Substitutions in an antibody Fv directed at an ArnR1-like winged helix-turn-helix protein

The target was an ArnR1-like winged helix-turn-helix domain-containing protein. Its site comprised a largely hydrophobic helical surface and an adjoining glutamate-rich loop.

Target sequence, possibly one domain of the protein: MRRSKLEMYIDILEVLSMKGPLKLTHIMYRSNVNCNVLKDQLEFLIKNNMVEERILRREKIVYAISQRGITVLKTFREIKSVFPEEESNQLPPL

Starting antibody Fv: VH: QVHLVQSGSELKKPGASVKVSCKASGYTSSIKFIKWVRQAPGQGLEWMGWIFTAIGIGAYAQGFTGRFVFSLDTSVDTAFLEISSLKTEDTGIYYCATILYDSSSGSSDDVKITEVWGRGTLVTVSS VL: QSVLTQPPSASGTPGQSVNISCSGSSSNIGNKYVYWYQQLPGTAPKLLIYRNKYRPSGVPDRFSGSKSDTSASLAISGLRSEDEADYYCATYGDGLFYQLFGGGTKLTVL

The predicted pose of the binder on its target:
Amino acid sequence: MRRSKLEMYIDILEVLSMKGPLKLTHIMYRSNVNCNVLKDQLEFLIKNNMVEERILRREKIVYAISQRGITVLKTFREIKSVFPEEESNQLPPL
Amino acid sequence: QVHLVQSGSELKKPGASVKVSCKASGYTSSIKFIKWVRQAPGQGLEWMGWIFTAIGIGAYAQGFTGRFVFSLDTSVDTAFLEISSLKTEDTGIYYCATILYDSSSGSSDDVKITEVWGRGTLVTVSS
Amino acid sequence: QSVLTQPPSASGTPGQSVNISCSGSSSNIGNKYVYWYQQLPGTAPKLLIYRNKYRPSGVPDRFSGSKSDTSASLAISGLRSEDEADYYCATYGDGLFYQLFGGGTKLTVL
């Protein structure tokens, strides 16, 4: 089954939570999302204050999960605990 | 002590749009997501998808990825289903529902589950 | 692709027991919890059984659920005329990102 848009947003937040701030290409690689799709998804997450765009040096951009993004992840993990399936080893827990 | 109150019946022509509301009352902070379920006349239940209240984004069943949009207005504790470009096969009853559970333990082993369903909204699409 | 199969109808007389079956596969019933819903005529569905066998508060214990391998069963003992309804089995897949309903069983109490 293909990932839903919600699953992709959650996967991006999980990567940033686990690895800390990353540049676009590292997020793309770790979340397995193509560049055009990822840019759109990051724009949405930034607009909704779940991801912060940071400029480390002139023109170097990284993306970091916000406190609201962490809260969304915790809520999502709580909901998933109600409907267990076979355990997935794709991403570590928070 | 959560209640879901759905908007009244709708009669529409093909090509129109409709927006069904699902207003939550009571202990609404316990609502983590809203599911939408369609039931065509004389037919069974068909899951349309969820909207996750913390993020305001829907996950849609495969047959519902186009003309169907879930949204929220958290200022009035109301979820919405909007159907555009209505077709006669969209005729049916549309239910909103939520699942309530005790989140204090974080464990699934002793979770008690209840569901709260709206009464449904009949949408009739006819020439 | 993923399908939960229920008999389209079932019947019984008051006081008897009836079982309603739900057949699936290893990808649904085999590794996921089963839920049962009752839909009385003209009303919304009501959760009857969750996580294979548990009853929400207010559901009488004459309703029971079980699951074995890729099949699930709803048992109704002491059948009453008010049990005449449609019954649906269901699973949740991919955590909360998918719900699958069976086709439903119309129970008639004769």

All structures and binding effects were computed estimates, which experiments would have to confirm. Binder residues are labelled HC (heavy chain) or LC (light chain), and unlabelled residues belong to the target. Numbering runs sequentially along each chain and follows no antibody scheme. Each mutant was built on and compared with the reference, the best design up to that point.

The mutant with isoleucine in place of HC Phe52 and aspartate in place of LC Tyr92 was predicted to engage the target less strongly than the starting design did. HC Phe52 had rested against Leu6, Thr75, Phe76 and Ile79, whereas isoleucine only grazed Leu6 and Phe76. LC Asp92 gave up the tyrosine's contact with Phe83. Losing either ring from this nonpolar surface could have been responsible.

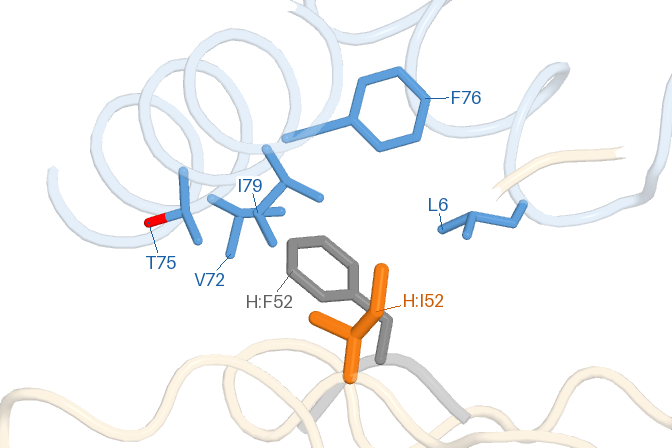
Isoleucine (orange) in place of HC Phe52 (gray), with target residues Leu6, Thr75, Phe76 and Ile79 in blue. Throughout, dashed lines are the polar contacts of just the one model drawn; the text goes by what most predictions agree on, which may be fewer bonds.

With asparagine in place of LC Asp94 and phenylalanine in place of LC Leu96, binding was expected to be about the same, and the reference was kept. Asparagine removed a negative charge near Glu85 and exchanged a backbone hydrogen bond to that residue for a hydrogen bond to Glu7, changes that may have cancelled out. Phenylalanine covered Ile79 and Phe83, as leucine had.

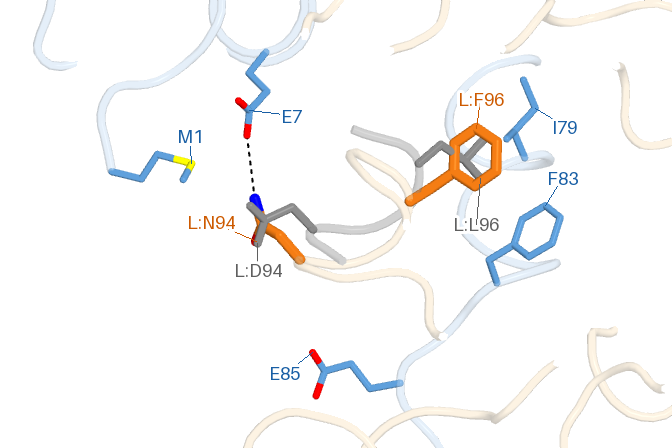
Asparagine in place of LC Asp94 and phenylalanine in place of LC Leu96, with Glu7, Ile79, Phe83 and Glu85.

Introduced into the reference, arginines in place of HC Tyr101 and HC Ser103 impaired predicted binding. The tyrosine's packing against Glu78, Ile79 and Val82 gave way to a hydrogen bond with Ser81. HC Arg103 found no stable partner where serine had bonded to Glu78, and HC Val111 left Val82. A new salt bridge between HC Lys32 and Glu78 apparently did not compensate.

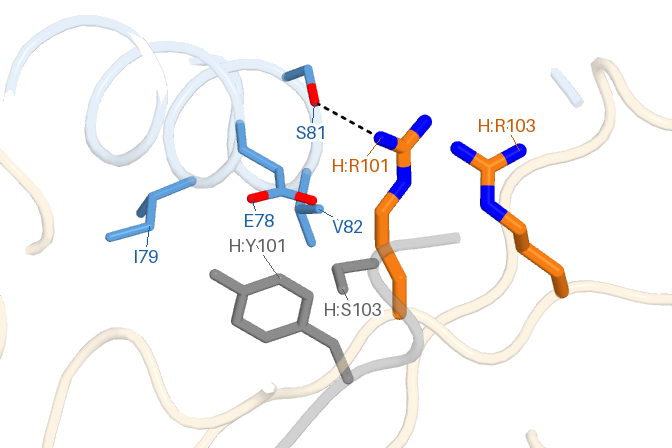
Arginines in place of HC Tyr101 and HC Ser103, with Glu78, Ile79, Ser81 and Val82.

For asparagine in place of HC Lys32 and isoleucine in place of HC Phe33, the computed outcome was strongly positive for binding, and this mutant became the reference. In the first HC binding loop, asparagine kept the contact with Thr75 but not Ile79, while isoleucine still met Ile79 and Phe83. Elsewhere, HC Phe52 reached Val72, HC Ile55 reached Tyr9 and HC Tyr101 hydrogen-bonded to Glu78, although HC Ala54 lost its backbone bond to Arg68 and HC Ser103 drew back from Glu78. The smaller pair may have let neighbouring loops settle against the helices, but their contributions were not separated.

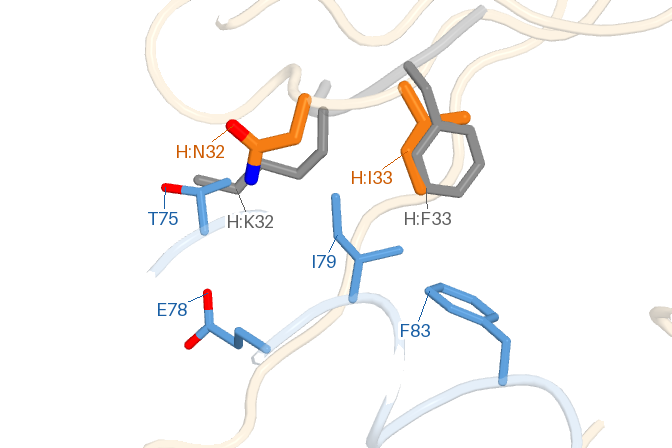
Asparagine in place of HC Lys32 and isoleucine in place of HC Phe33, with Thr75, Glu78, Ile79 and Phe83.

With valine in place of HC Ile33 and proline in place of HC Gly58, the modelled Fv bound far more loosely. Valine, one carbon smaller, lost Ile79 and scarcely reached Phe83, while proline lost the glycine's faint contact with Leu6. An underfilled hydrophobic contact and a constrained loop backbone were both plausible causes.

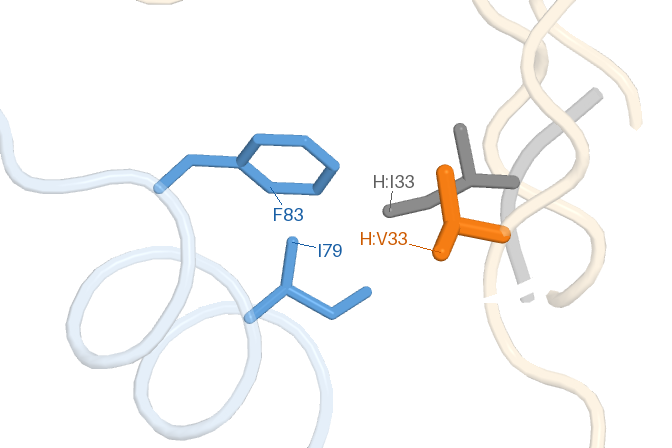
Valine in place of HC Ile33, with Ile79 and Phe83.

Putting phenylalanine in place of HC Tyr101 and tyrosine in place of HC Ser103 greatly loosened the predicted grip on the target. Phenylalanine retained Ile79, Val82 and Phe83 but lost both the hydrogen bond and the packing with Glu78. HC Tyr103 merely brushed Glu78 and Ile79. The missing hydroxyl, the poorly used bulk nearby, or both may have mattered.

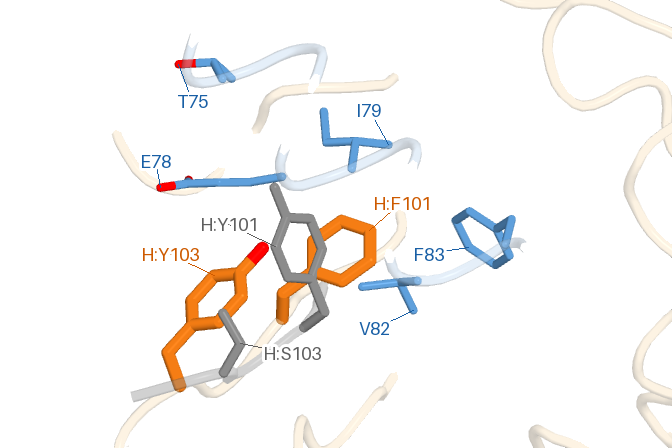
Phenylalanine in place of HC Tyr101 and tyrosine in place of HC Ser103, with Glu78, Ile79, Val82 and Phe83.

The mutant combining phenylalanine in place of HC Tyr101 with alanine in place of LC Arg51 was computed to engage the target much less strongly than the reference did. The hydrogen bond to Glu78 again disappeared, as did the arginine's bond to the Val82 backbone. This suggested a role for polar contacts beside the hydrophobic patch, although phenylalanine was never tested alone.

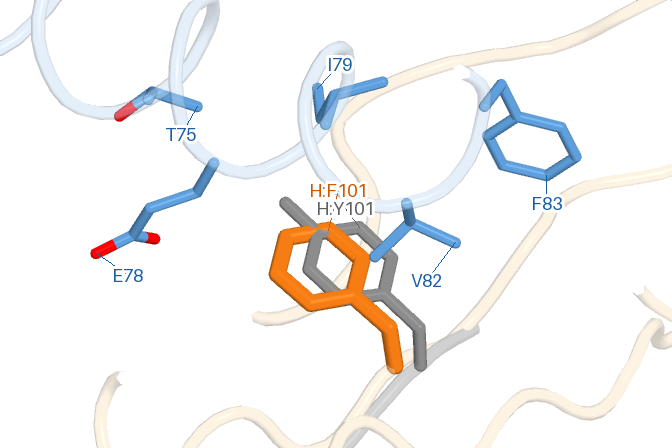
Phenylalanine in place of HC Tyr101, with Glu78, Ile79, Val82 and Phe83.

The predicted effect of leucine in place of HC Ala54 and arginine in place of LC Lys32 was stronger binding, and both were carried forward. Alanine had contacted only Val72, whereas leucine also reached Thr75 and its backbone regained the hydrogen bond to Arg68. LC Arg32 only skimmed Glu85, where lysine had lain against Pro84 and Glu85. Fuller coverage of the helix offered an explanation, but neither substitution was isolated.

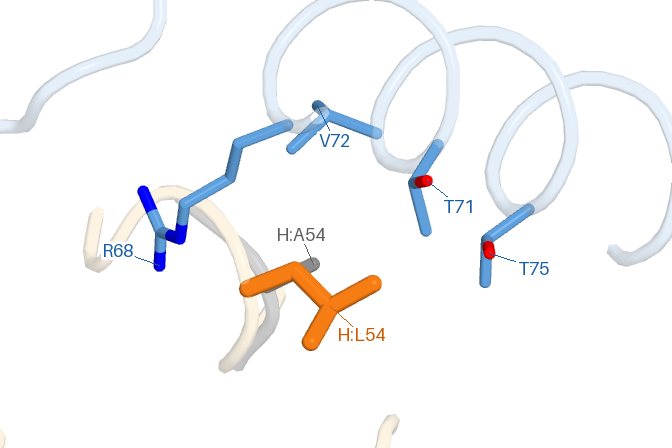
Leucine in place of HC Ala54, with Arg68, Thr71, Val72 and Thr75.

Swapped into this reference, aspartate in place of HC Leu54 and tyrosine in place of LC Arg32 severely impaired computed binding. The mutant could not be placed reliably on the target, so its contacts remained unknown. A carboxylate would probably be costly to bury where leucine had met Val72 and Thr75.

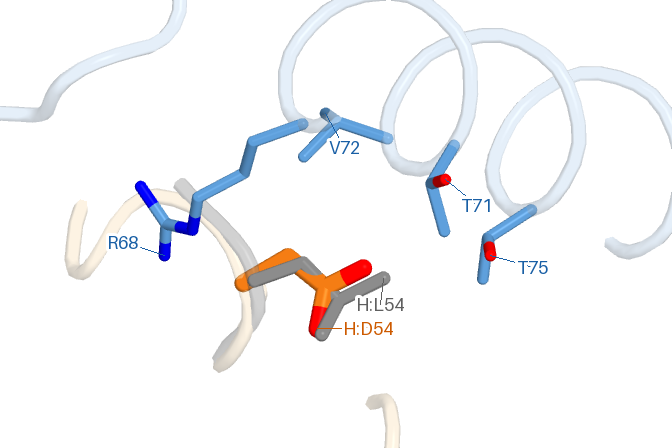
Aspartate in place of HC Leu54, with Arg68, Thr71, Val72 and Thr75.

For isoleucine in place of HC Ala59 and leucine in place of LC Tyr33, the computed outcome was strongly negative for binding. Isoleucine firmed up a marginal contact with Leu6, and leucine kept Pro84 while trading Glu85 for Glu87. These contacts did not explain so large a decline.

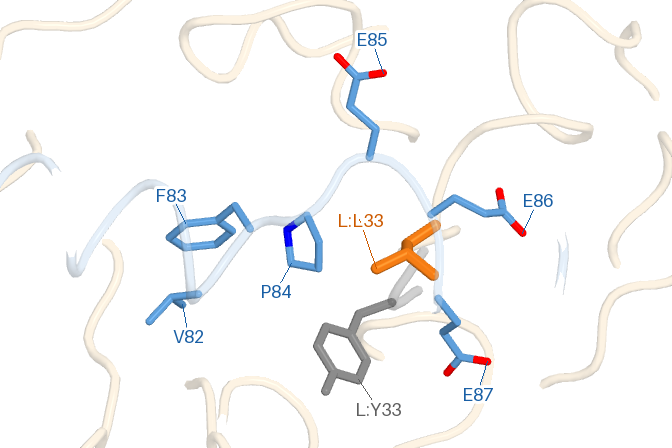
Leucine in place of LC Tyr33, with Pro84, Glu85 and Glu87.

With threonine in place of HC Asn32 and tryptophan in place of HC Ile55, the Fv was predicted to bind much more loosely. Threonine preserved the contact with Thr75. Tryptophan added Leu6, Ile10 and Val72 to the isoleucine's Tyr9 and Met50, but HC Trp50 and HC Ile57 lost Leu6, and HC Phe52 lost Val72. The large ring may have gained its surface by displacing its neighbours.

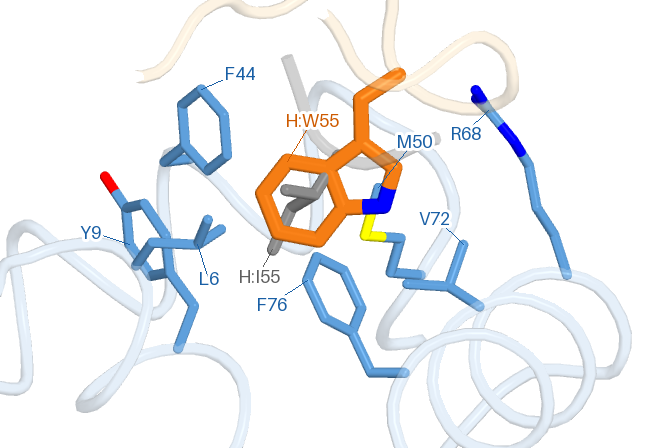
Tryptophan in place of HC Ile55, with Leu6, Tyr9, Met50 and Val72.

Introducing threonine in place of HC Asp102 and isoleucine in place of LC Leu96 improved the modelled grip on the target, and this mutant became the reference. LC Leu96 had by then been lying against Glu7, whereas isoleucine sat on Ile79 and Phe83, more suitable partners for a hydrocarbon. Neither residue at HC 102 made a lasting target contact, but removing a negative charge could also have helped against this acidic site.

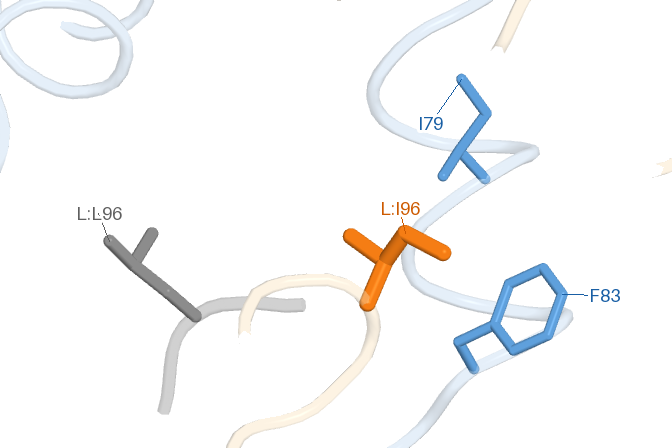
Isoleucine in place of LC Leu96, with Ile79 and Phe83 and the previous binder superimposed on the new pose.

The mutant with leucine in place of HC Phe52 and glutamine in place of HC Leu54 was predicted to engage the target far less strongly than the reference did. The phenylalanine had spanned Leu6, Ile10, Val72, Thr75, Phe76 and Ile79, while leucine made only glancing contact with Phe76 and Ile79. Glutamine gained a hydrogen bond to Thr75 but lost Val72. As with isoleucine earlier, an aliphatic side chain at HC 52 seemed unable to fill the ring's space.

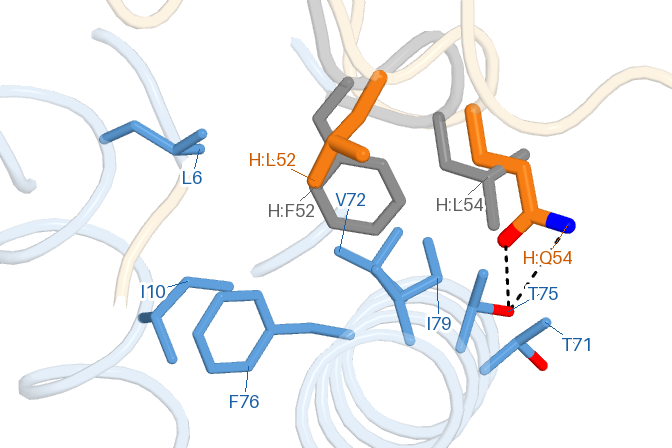
Leucine in place of HC Phe52 and glutamine in place of HC Leu54, with Leu6, Ile10, Val72, Thr75, Phe76 and Ile79.

The expected effect of valine in place of HC Ile57 and serine in place of LC Tyr33 was weaker binding. Valine retained Leu6, Tyr9 and Phe44 and added Lys5. Serine lost the tyrosine's packing against Pro84 and its hydrogen bond to the Ser88 backbone, and hardly reached Glu87. LC Arg51 also lost its bond to the Val82 backbone, so reduced contact in and around the acidic loop was a plausible cause.

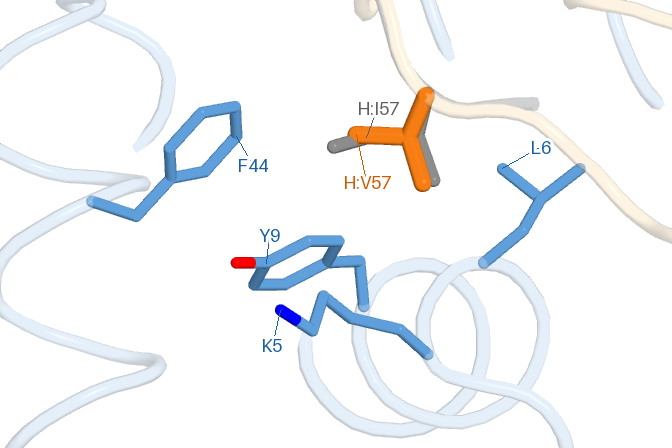
Valine in place of HC Ile57, with Lys5, Leu6, Tyr9 and Phe44.

Placed in the reference, phenylalanine in place of HC Val111 and tryptophan in place of LC Ile96 sharply impaired predicted binding. Phenylalanine met Val82, as valine had. Tryptophan left Ile79 and Phe83 for Glu7, Ile10 and Phe76, hydrogen-bonding to Glu7. LC Asn31 and LC Arg32 lost their bonds to the backbones of Glu87 and Glu85, respectively. Despite new contacts with Glu86, the added bulk may have shifted the light chain unfavorably.

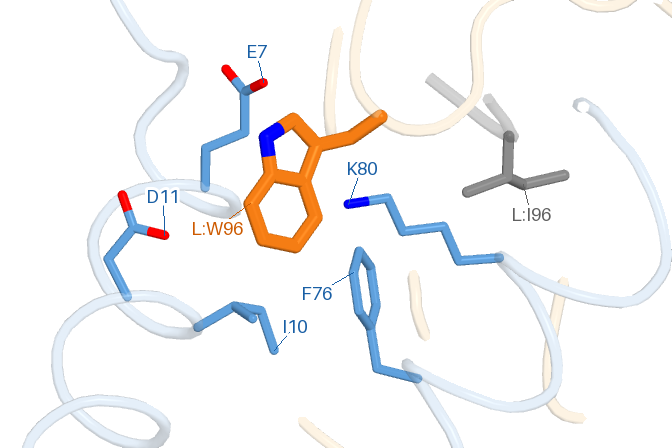
Tryptophan in place of LC Ile96, with Glu7, Ile10 and Phe76 and the previous binder superimposed on the new pose.

The best design overall differed from the start in carrying HC Asn32, HC Ile33, HC Leu54, HC Thr102, LC Arg32 and LC Ile96. It was predicted to bind far better than the starting Fv, and its interface was modelled with confidence.

Final sequence: VH: QVHLVQSGSELKKPGASVKVSCKASGYTSSINIIKWVRQAPGQGLEWMGWIFTLIGIGAYAQGFTGRFVFSLDTSVDTAFLEISSLKTEDTGIYYCATILYTSSSGSSDDVKITEVWGRGTLVTVSS VL: QSVLTQPPSASGTPGQSVNISCSGSSSNIGNRYVYWYQQLPGTAPKLLIYRNKYRPSGVPDRFSGSKSDTSASLAISGLRSEDEADYYCATYGDGIFYQLFGGGTKLTVL

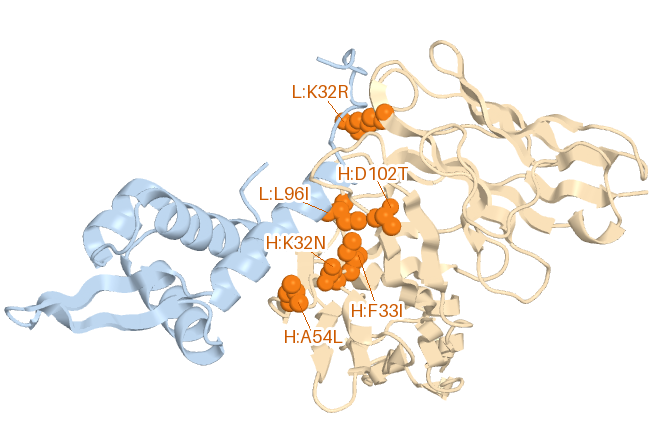
The final complex, with the target in pale blue, the binder in pale orange and side chains that differ from the start as orange spheres.

On the helices, the predictions favored closely fitted hydrophobic side chains. These were an aromatic ring at HC 52, joined by HC Trp50, against Leu6, Phe76 and Ile79, and medium aliphatic residues at HC 54, HC 55 and HC 57 across Val72, Met50, Tyr9 and Phe44. Around Ile79, Val82 and Phe83, they favored isoleucine at HC 33 and LC 96 and tyrosine at HC 101 and LC 92, with a compact asparagine at HC 32 beside Thr75. Toward the acidic loop, they favored hydrogen-bond donors, notably LC Tyr33 and LC Arg51, which reached the target backbone.

The predictions disfavored mutants that removed the rings at HC 52, HC 101, LC 33 or LC 92, dropped the HC Tyr101 hydroxyl, or put charge onto the hydrophobic surface. The same held for valine at HC 33 with proline at HC 58, and for tryptophan at HC 55 or LC 96 despite the new contacts it made. Because substitutions were always made in pairs, each preference at a single position remained an inference.